The target was a molybdate transport system regulatory protein from Bacteroidota.

Target sequence: MENLKIEGYIWLETTNGLKIGRGRAKLLNCIDKTGSIAAAAREIGIPYRKAWGMVKEMNEFSNTALVFKNLGGKNGGGAFLTKEGKKIVEKYKKINGQFILFKSNTL

Starting nanobody, numbered sequentially along the chain: EVQLQASGGGLVQAGGSLRLSCAASRSLSGLLSMGWYRQAPGKQRELVASIDDVNGALYPDSVKGRFAISRDNAENTVYLQMNSLKPEDTAVYYCNTEDLDDRSFWGQGTQVTVSS

Computed backbone of the complex, before any changes:
Amino acid sequence: MENLKIEGYIWLETTNGLKIGRGRAKLLNCIDKTGSIAAAAREIGIPYRKAWGMVKEMNEFSNTALVFKNLGGKNGGGAFLTKEGKKIVEKYKKINGQFILFKSNTL
Amino acid sequence: EVQLQASGGGLVQAGGSLRLSCAASRSLSGLLSMGWYRQAPGKQRELVASIDDVNGALYPDSVKGRFAISRDNAENTVYLQMNSLKPEDTAVYYCNTEDLDDRSFWGQGTQVTVSS
Repeated sequence: MENLKIEGYIWLETTNGLKIGRGRAKLLNCIDKTGSIAAAAREIGIPYRKAWGMVKEMNEFSNTALVFKNLGGKNGGGAFLTKEGKKIVEKYKKINGQFILFKSNTL
Repeated sequence: EVQLQASGGGLVQAGGSLRLSCAASRSLSGLLSMGWYRQAPGKQRELVASIDDVNGALYPDSVKGRFAISRDNAENTVYLQMNSLKPEDTAVYYCNTEDLDDRSFWGQGTQVTVSS
């Protein structure tokens, strides 16, 4: 019998068909940490326009926005996760962690 | 493209410790994950530790409590602290990373030999 390994990726899918995989989860987590889409983009090493586009898509294809942008105020602009955005990141963390360990099992 | 350099292997007696290092050619913060794998002769490569910003550090049961993965973003380096080593831990150890486009990159291995 061949030695077999489990390979693959997982994502969570919203009711509107948005897939939240490792990349989008990392971006959301980084926005939560830094309070800024621009800072998150710099930290991850992607163009700001790409990060902004990812946020726009996630908000458009979710029933509830995942990221709110603060476009102005006493401290200038910023961004933060909504309650739903935080829930999705935490759910993804749990499920993906279980999947990583599941893949490490021998068949 | 990411280049990885693994080092720190060697010969150690059972019960001993080693620390492996994996230097990356780019910032770790731009990568999805870092991991350590091992492969003994005639066996498949297996995960021994994983670390990322979302999940933190994860370990299979075979090394849980004995191995610790960590990273130093300033040095672009990931470490594997291996304690309470057993002859069964003898293998070539490889580090691995995945970028935001899900491309996988592997370092050259470093040999760890644990004598009884």

All structures and binding outcomes described here were computed predictions, not experimental measurements.

The first trial made G30H/V54I in the starting binder. G30 in CDR1 had only grazed target E43 and I44, while V54 in CDR2 had rested against target A25 and K93. The result was predicted to be a far tighter binder, and it became the parent sequence. H30 lay against target I44 and G45, and I54 added target K26, although binder L100 lost target I44. The larger side chains probably filled unused space, but their contributions could not be separated.

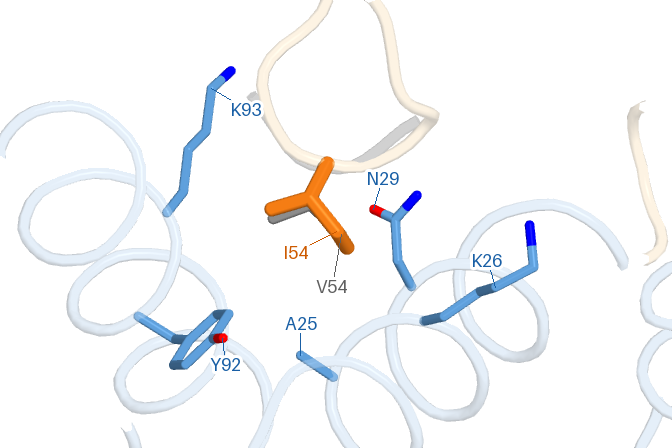
V54I among target A25, K26, N29, Y92 and K93, with the old side chain gray, the new one orange and target residues blue. Throughout, dashed lines are the polar contacts of just the one model drawn; the description keeps to bonds found in a majority of the models.

N55W/E98Q changed a pair of polar residues. N55 in CDR2 had hydrogen-bonded to target N96 and the K93 backbone, and E98 in CDR3 had formed a salt bridge with target R22 and a hydrogen bond with Y9. The variant was expected to bind far less strongly and was dropped. It could not be placed reliably on the target, so the lost charge and the bulk of tryptophan were only possible explanations.

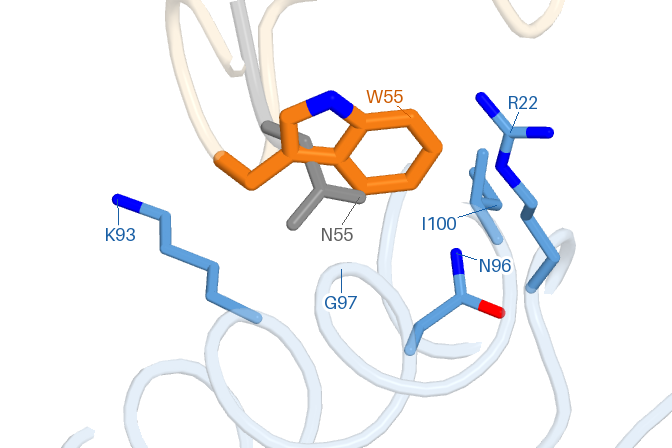
N55W with target R22, K93, N96, G97 and I100.

Next came L31T/D52Q/L100Y. The backbone of L31 in CDR1 had hydrogen-bonded to target K26, which L100 in CDR3 also touched, and D52 in CDR2 had skimmed target I100. Predicted binding strength shrank, and the parent sequence stayed. Q52 met target I100 and Y100 hydrogen-bonded to target K26, but the binder shifted, leaving T31 without a stable contact and detaching S29 from target K26 and E43. New bonds to target N105 and R22 apparently did not make up for the loosened CDR1.

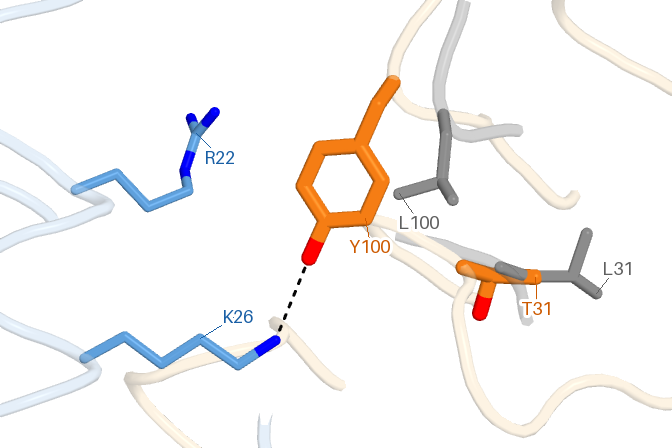
L100Y and L31T near target R22 and K26, with the old binder laid onto the new pose.

I54Y/N55Q enlarged neighbors in CDR2, where I54 had contacted target A25, K26 and K93, and N55 had bonded to target K93 and N96. It was likely a setback for predicted affinity and was not kept. Y54 reached target N29 and Y92 but left A25, Q55 kept the bond to target K93 but not to N96, and binder L100 lost target K26. The longer side chains may have fitted these helices less closely.

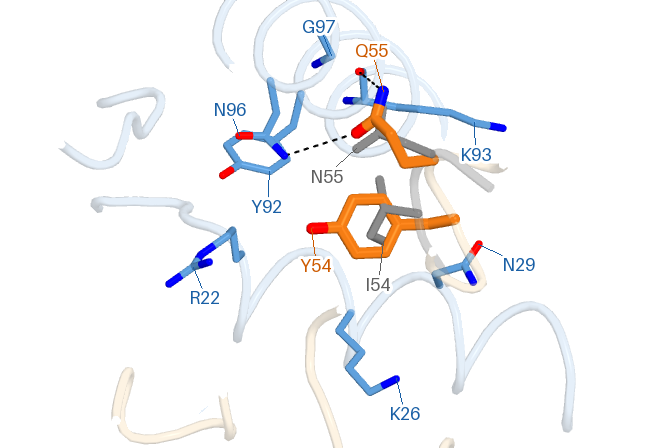
I54Y/N55Q with target K26, N29, Y92, K93, N96 and G97.

S33G/S50F replaced serines with marginal contacts, S33 in CDR1 with target R22 and S50 in CDR2 with target I100. The resulting design was modelled as a tighter binder and became the parent sequence. F50 packed against target I100, while G33 made no lasting contact. Covering a hydrophobic side chain with an aromatic ring was a plausible benefit, though the glycine may also have mattered.

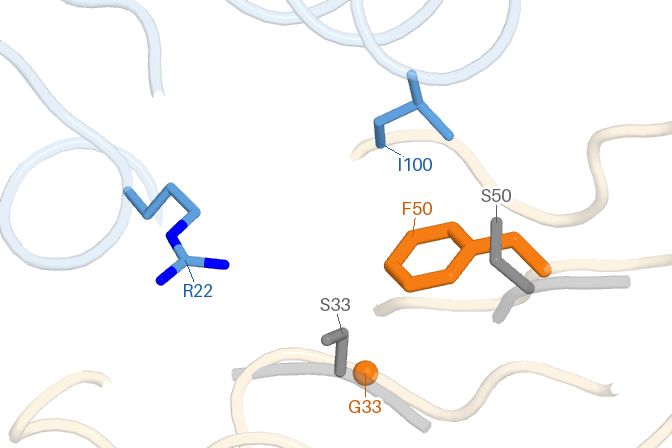
S33G/S50F with target R22 and I100.

L31R/I54Y/N55Y followed. L31 had bonded through its backbone to target K26, I54 had sat among target A25, N29, Y92 and K93, and N55 had bonded to the target K93 backbone. By prediction, the variant bound far less strongly, and it was discarded. No dependable structure of the complex emerged. Adjacent tyrosines might have crowded CDR2, or the arginine might have been repelled by target K26.

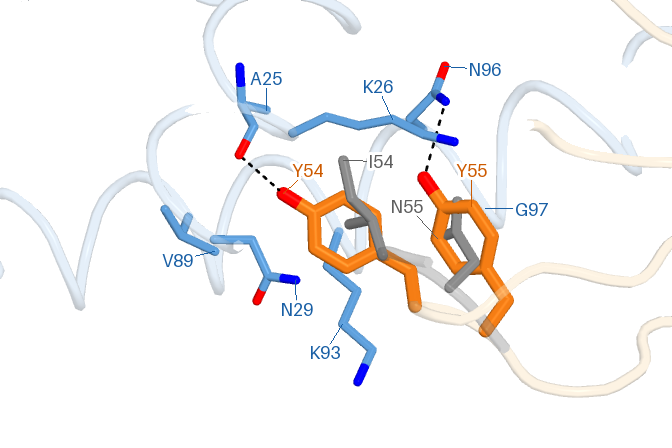
I54Y and N55Y with target A25, K26, N29, K93 and N96.

L32F/D52S/D102Y spanned the three CDRs. L32 had leaned on target R22, D52 had no stable contact, and D102 had touched target Y9 and formed a salt bridge with R22. Computed binding strength grew, and this became the parent sequence. F32 and Y102 both lay against target R22, Y102 retained target Y9, and S52 stayed free. Binder E98 also gained packing against that arginine, and D99 a backbone hydrogen bond to it. Aromatic rings suit the flat, charged end of arginine, so enclosing it may have outweighed the lost salt bridge.

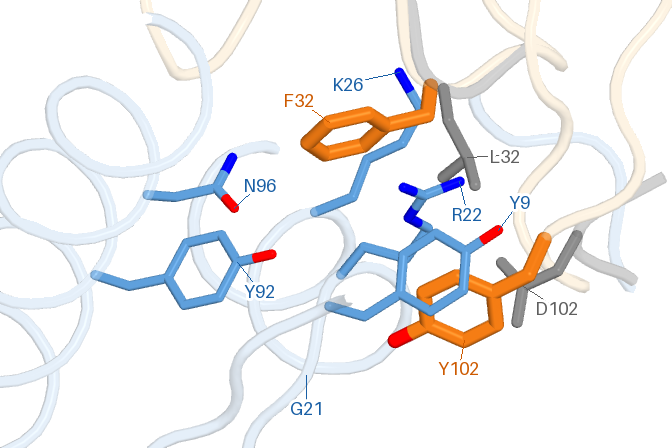
D102Y and L32F with target Y9, G21, R22, K26, Y92 and N96.

In S29F/F32L, the old S29 had hydrogen-bonded to target K26 and the E43 backbone, and F32 had flanked target R22. The pair was likely a large setback for modelled binding and was rejected. F29 still touched target E43 but no longer bonded to it. L32 still reached target R22, but the E98 packing and D99 bond there disappeared. Losing the hydroxyl, the ring beside the arginine, or both could have been responsible.

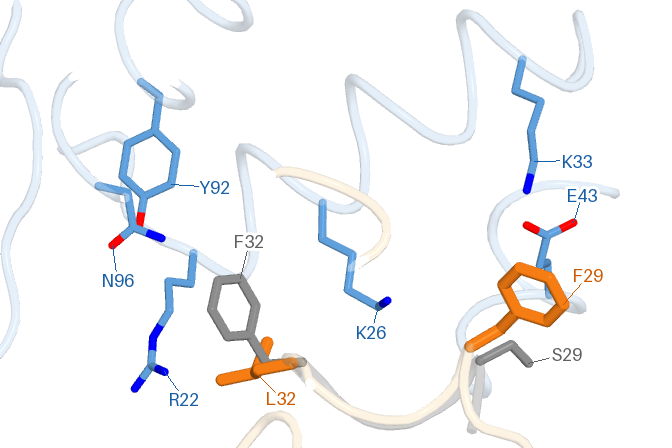
S29F/F32L with target R22, K26, K33 and E43.

L58F/Y102F altered L58 in CDR2, which had covered target G97, I100 and L101, and Y102, which had lain against target Y9 and R22. The product was predicted to be a far looser binder than the parent sequence, which was retained. Its placement was too uncertain for contacts to explain the result, although both mutations were chemically conservative.

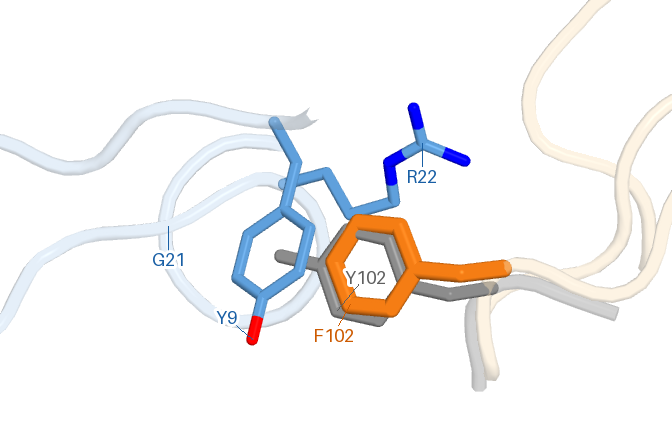
Y102F with target Y9, G21 and R22.

H30R/F32I removed rings from CDR1, where H30 had contacted target I44 and G45, and F32 target R22. The variant was expected to bind much less strongly and was set aside. R30 held only target G45, while I32 remained against target R22. The replacements probably covered these surfaces less well than the flat rings had.

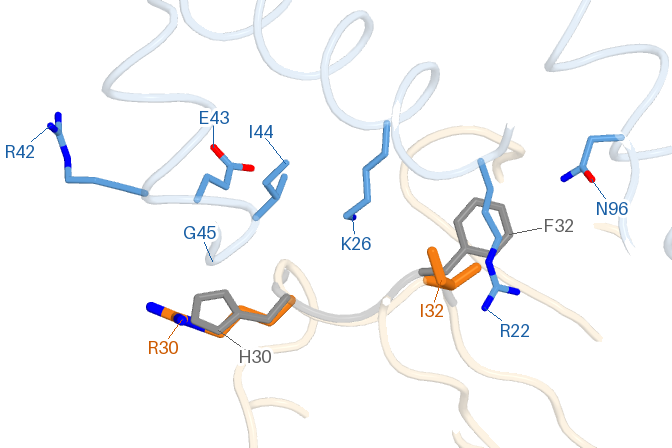
H30R/F32I with target R22, E43, I44 and G45.

Y59W/E98N involved Y59 in CDR2, which had just brushed target L101, and E98, the salt-bridge partner of target R22. Predicted binding strength fell sharply, leaving the parent sequence in place. W59 remained peripheral, and N98 hardly reached the arginine. The missing salt bridge was the most visible explanation, though an effect of the tryptophan was not excluded.

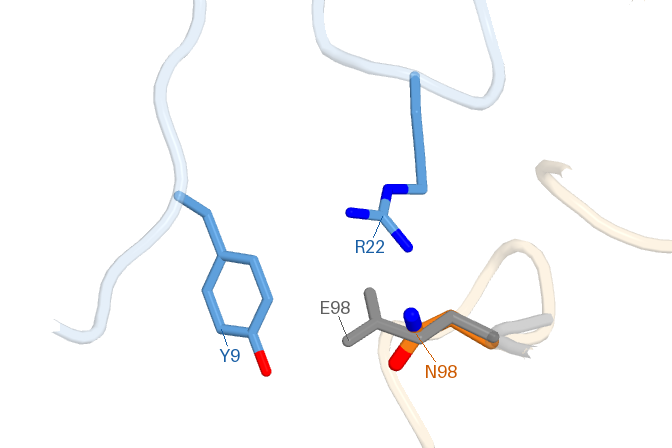
E98N with target Y9 and R22.

H30I/L31Y/F32Q rewrote a stretch of CDR1 in which H30 had met target I44 and G45, L31 target K26, and F32 target R22. It was likely a major setback for computed affinity and was not adopted. Those contacts all survived, Q32 added a hydrogen bond to target R22, and binder D53 gained a salt bridge with target K33, while binder L100 lost target K26. These contacts did not readily explain so large a drop.

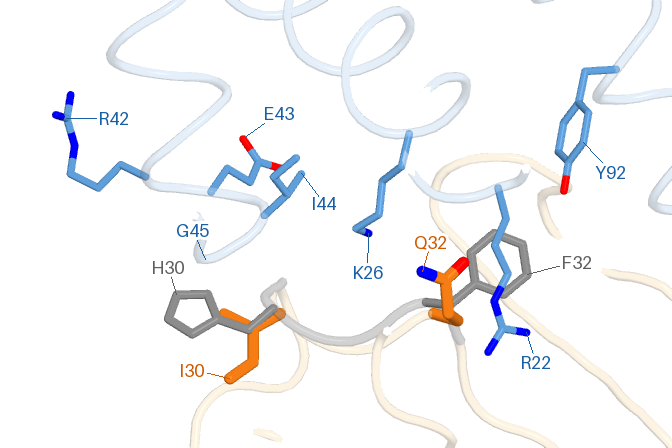
H30I and F32Q with target R22, K26, I44 and G45.

L58I/E98D changed shape while preserving chemistry. L58 had spanned target G97, I100 and L101, and E98 had paired with target R22. The design was modelled as a looser binder than the parent sequence and was dropped. D98 kept the salt bridge and binder F32 gained target Y92, but I58 lost target I100. Altered branching or the shorter acid may have worsened the fit.

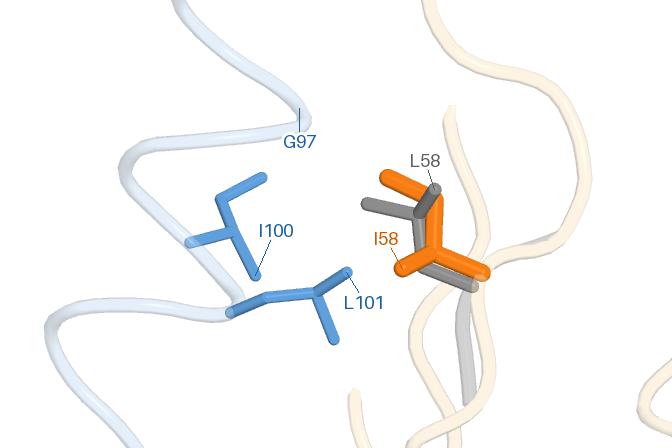
L58I with target G97, I100 and L101.

In L31V/Y59D/D99G, the backbones of L31 and D99 had hydrogen-bonded to target K26 and R22 respectively, and Y59 had grazed target L101. The variant was predicted to bind less strongly and was not carried forward. Both backbone bonds persisted, but packing was lost between binder S29 and target E43, and between binder E98 and target R22. The original side chains may have helped hold the loops in shape.

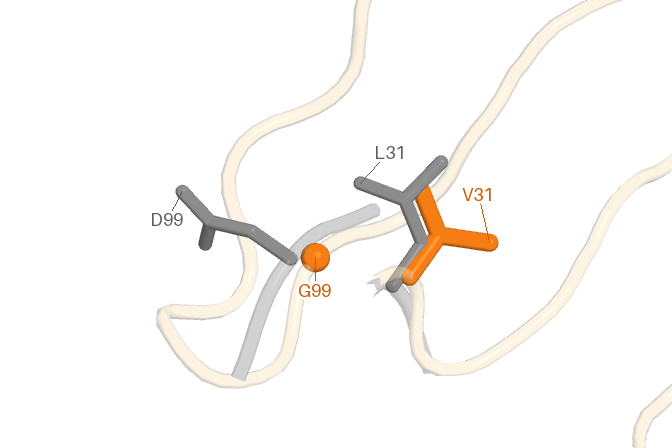
L31V and D99G, with no target residue near enough to be drawn.

S29A/H30D changed S29, which had bonded to target K26 and E43, and H30, which had rested on target I44 and G45. Modelled binding strength shrank greatly, so the parent sequence stood. A29 kept only its backbone bond to target K26, and D30 scarcely met target I44 and G45. Removing the hydroxyl and placing an acid near target E43 could each have loosened this end of CDR1.

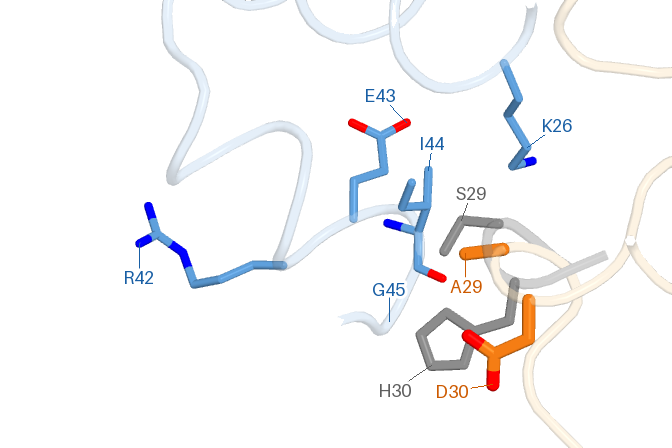
S29A/H30D with target K26, R42, E43, I44 and G45.

H30G/F32L/Y102D restored starting residues where H30 had touched target I44 and G45, F32 target R22, and Y102 target Y9 and R22. It was likely a severe setback for predicted binding and was rejected. G30 made only glancing contacts, L32 stayed on target R22, and D102 regained its salt bridge without packing against target Y9. The E98 packing and D99 bond at target R22 vanished, as did binder L100's contact with target K26. Together, the rings seemed worth more than the recovered charge pair.

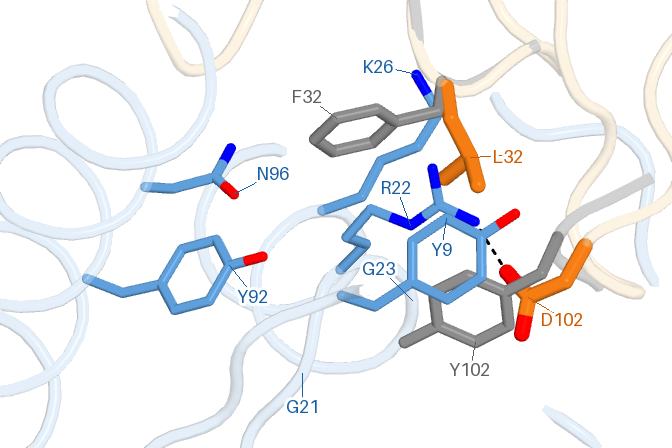
Y102D and F32L with target Y9, G21, R22, G23 and K26.

Y59L/Y102E replaced Y59, at the edge of target L101, and Y102, against target Y9 and R22. The result was computed to be a looser binder, and the parent sequence was kept. L59 stayed marginal, while E102 retained both partners and added a backbone hydrogen bond to target Y9. The contacts did not explain the loss, though it was consistent with a preference for tyrosine at 102.

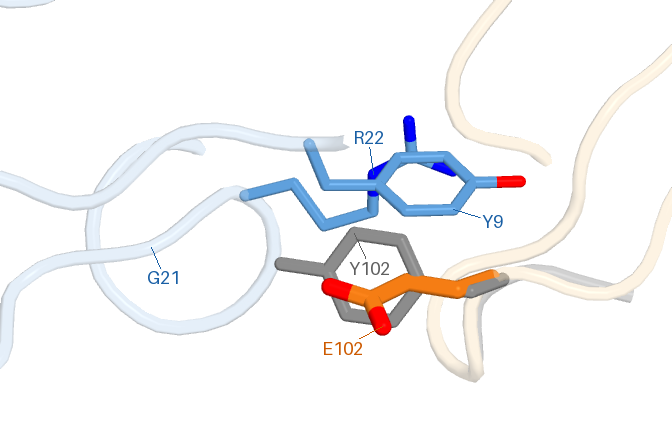
Y102E with target Y9, G21 and R22.

The best design came from the seventh trial and carried G30H/L32F/S33G/S50F/D52S/V54I/D102Y. It was predicted to bind far more strongly than the starting nanobody, with a confidently modelled interface.

Final sequence: EVQLQASGGGLVQAGGSLRLSCAASRSLSHLFGMGWYRQAPGKQRELVAFISDINGALYPDSVKGRFAISRDNAENTVYLQMNSLKPEDTAVYYCNTEDLDYRSFWGQGTQVTVSS

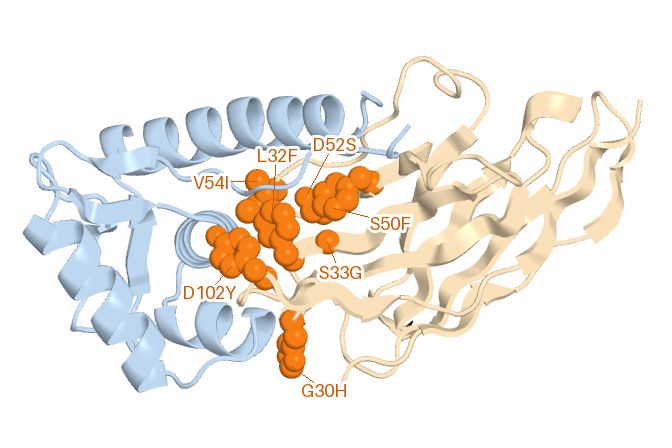
The whole final complex, with the target pale blue, the binder pale orange and side chains that differ from the start as orange spheres.

Because every trial combined mutations, preferences at single positions remained inferences. The predictions favored surrounding target R22 with binder F32 and Y102, a salt bridge from E98 and the backbone of D99. In CDR1 they favored serine at 29 to bond to target E43 and histidine at 30 against target I44 and G45. Target K26 was held by the backbones of binder S29 and L31, a salt bridge from D53 and packing from L100. Along the target helix from Y92 to L101, they favored hydrophobic binder residues I54, F50 and L58, with the small polar N55 bonding to target K93 and N96. Framework Q44 and L47 added contacts with target N3, L4 and S104.

The predictions disfavored combinations that enlarged binder positions 54 and 55 together, reshaped L58, shortened or neutralized E98, or replaced S29, H30, F32 or Y102. Variants with changes at L31 or the peripheral Y59 also fared worse, and extra hydrogen bonds or salt bridges did not rescue designs that disturbed the existing fit.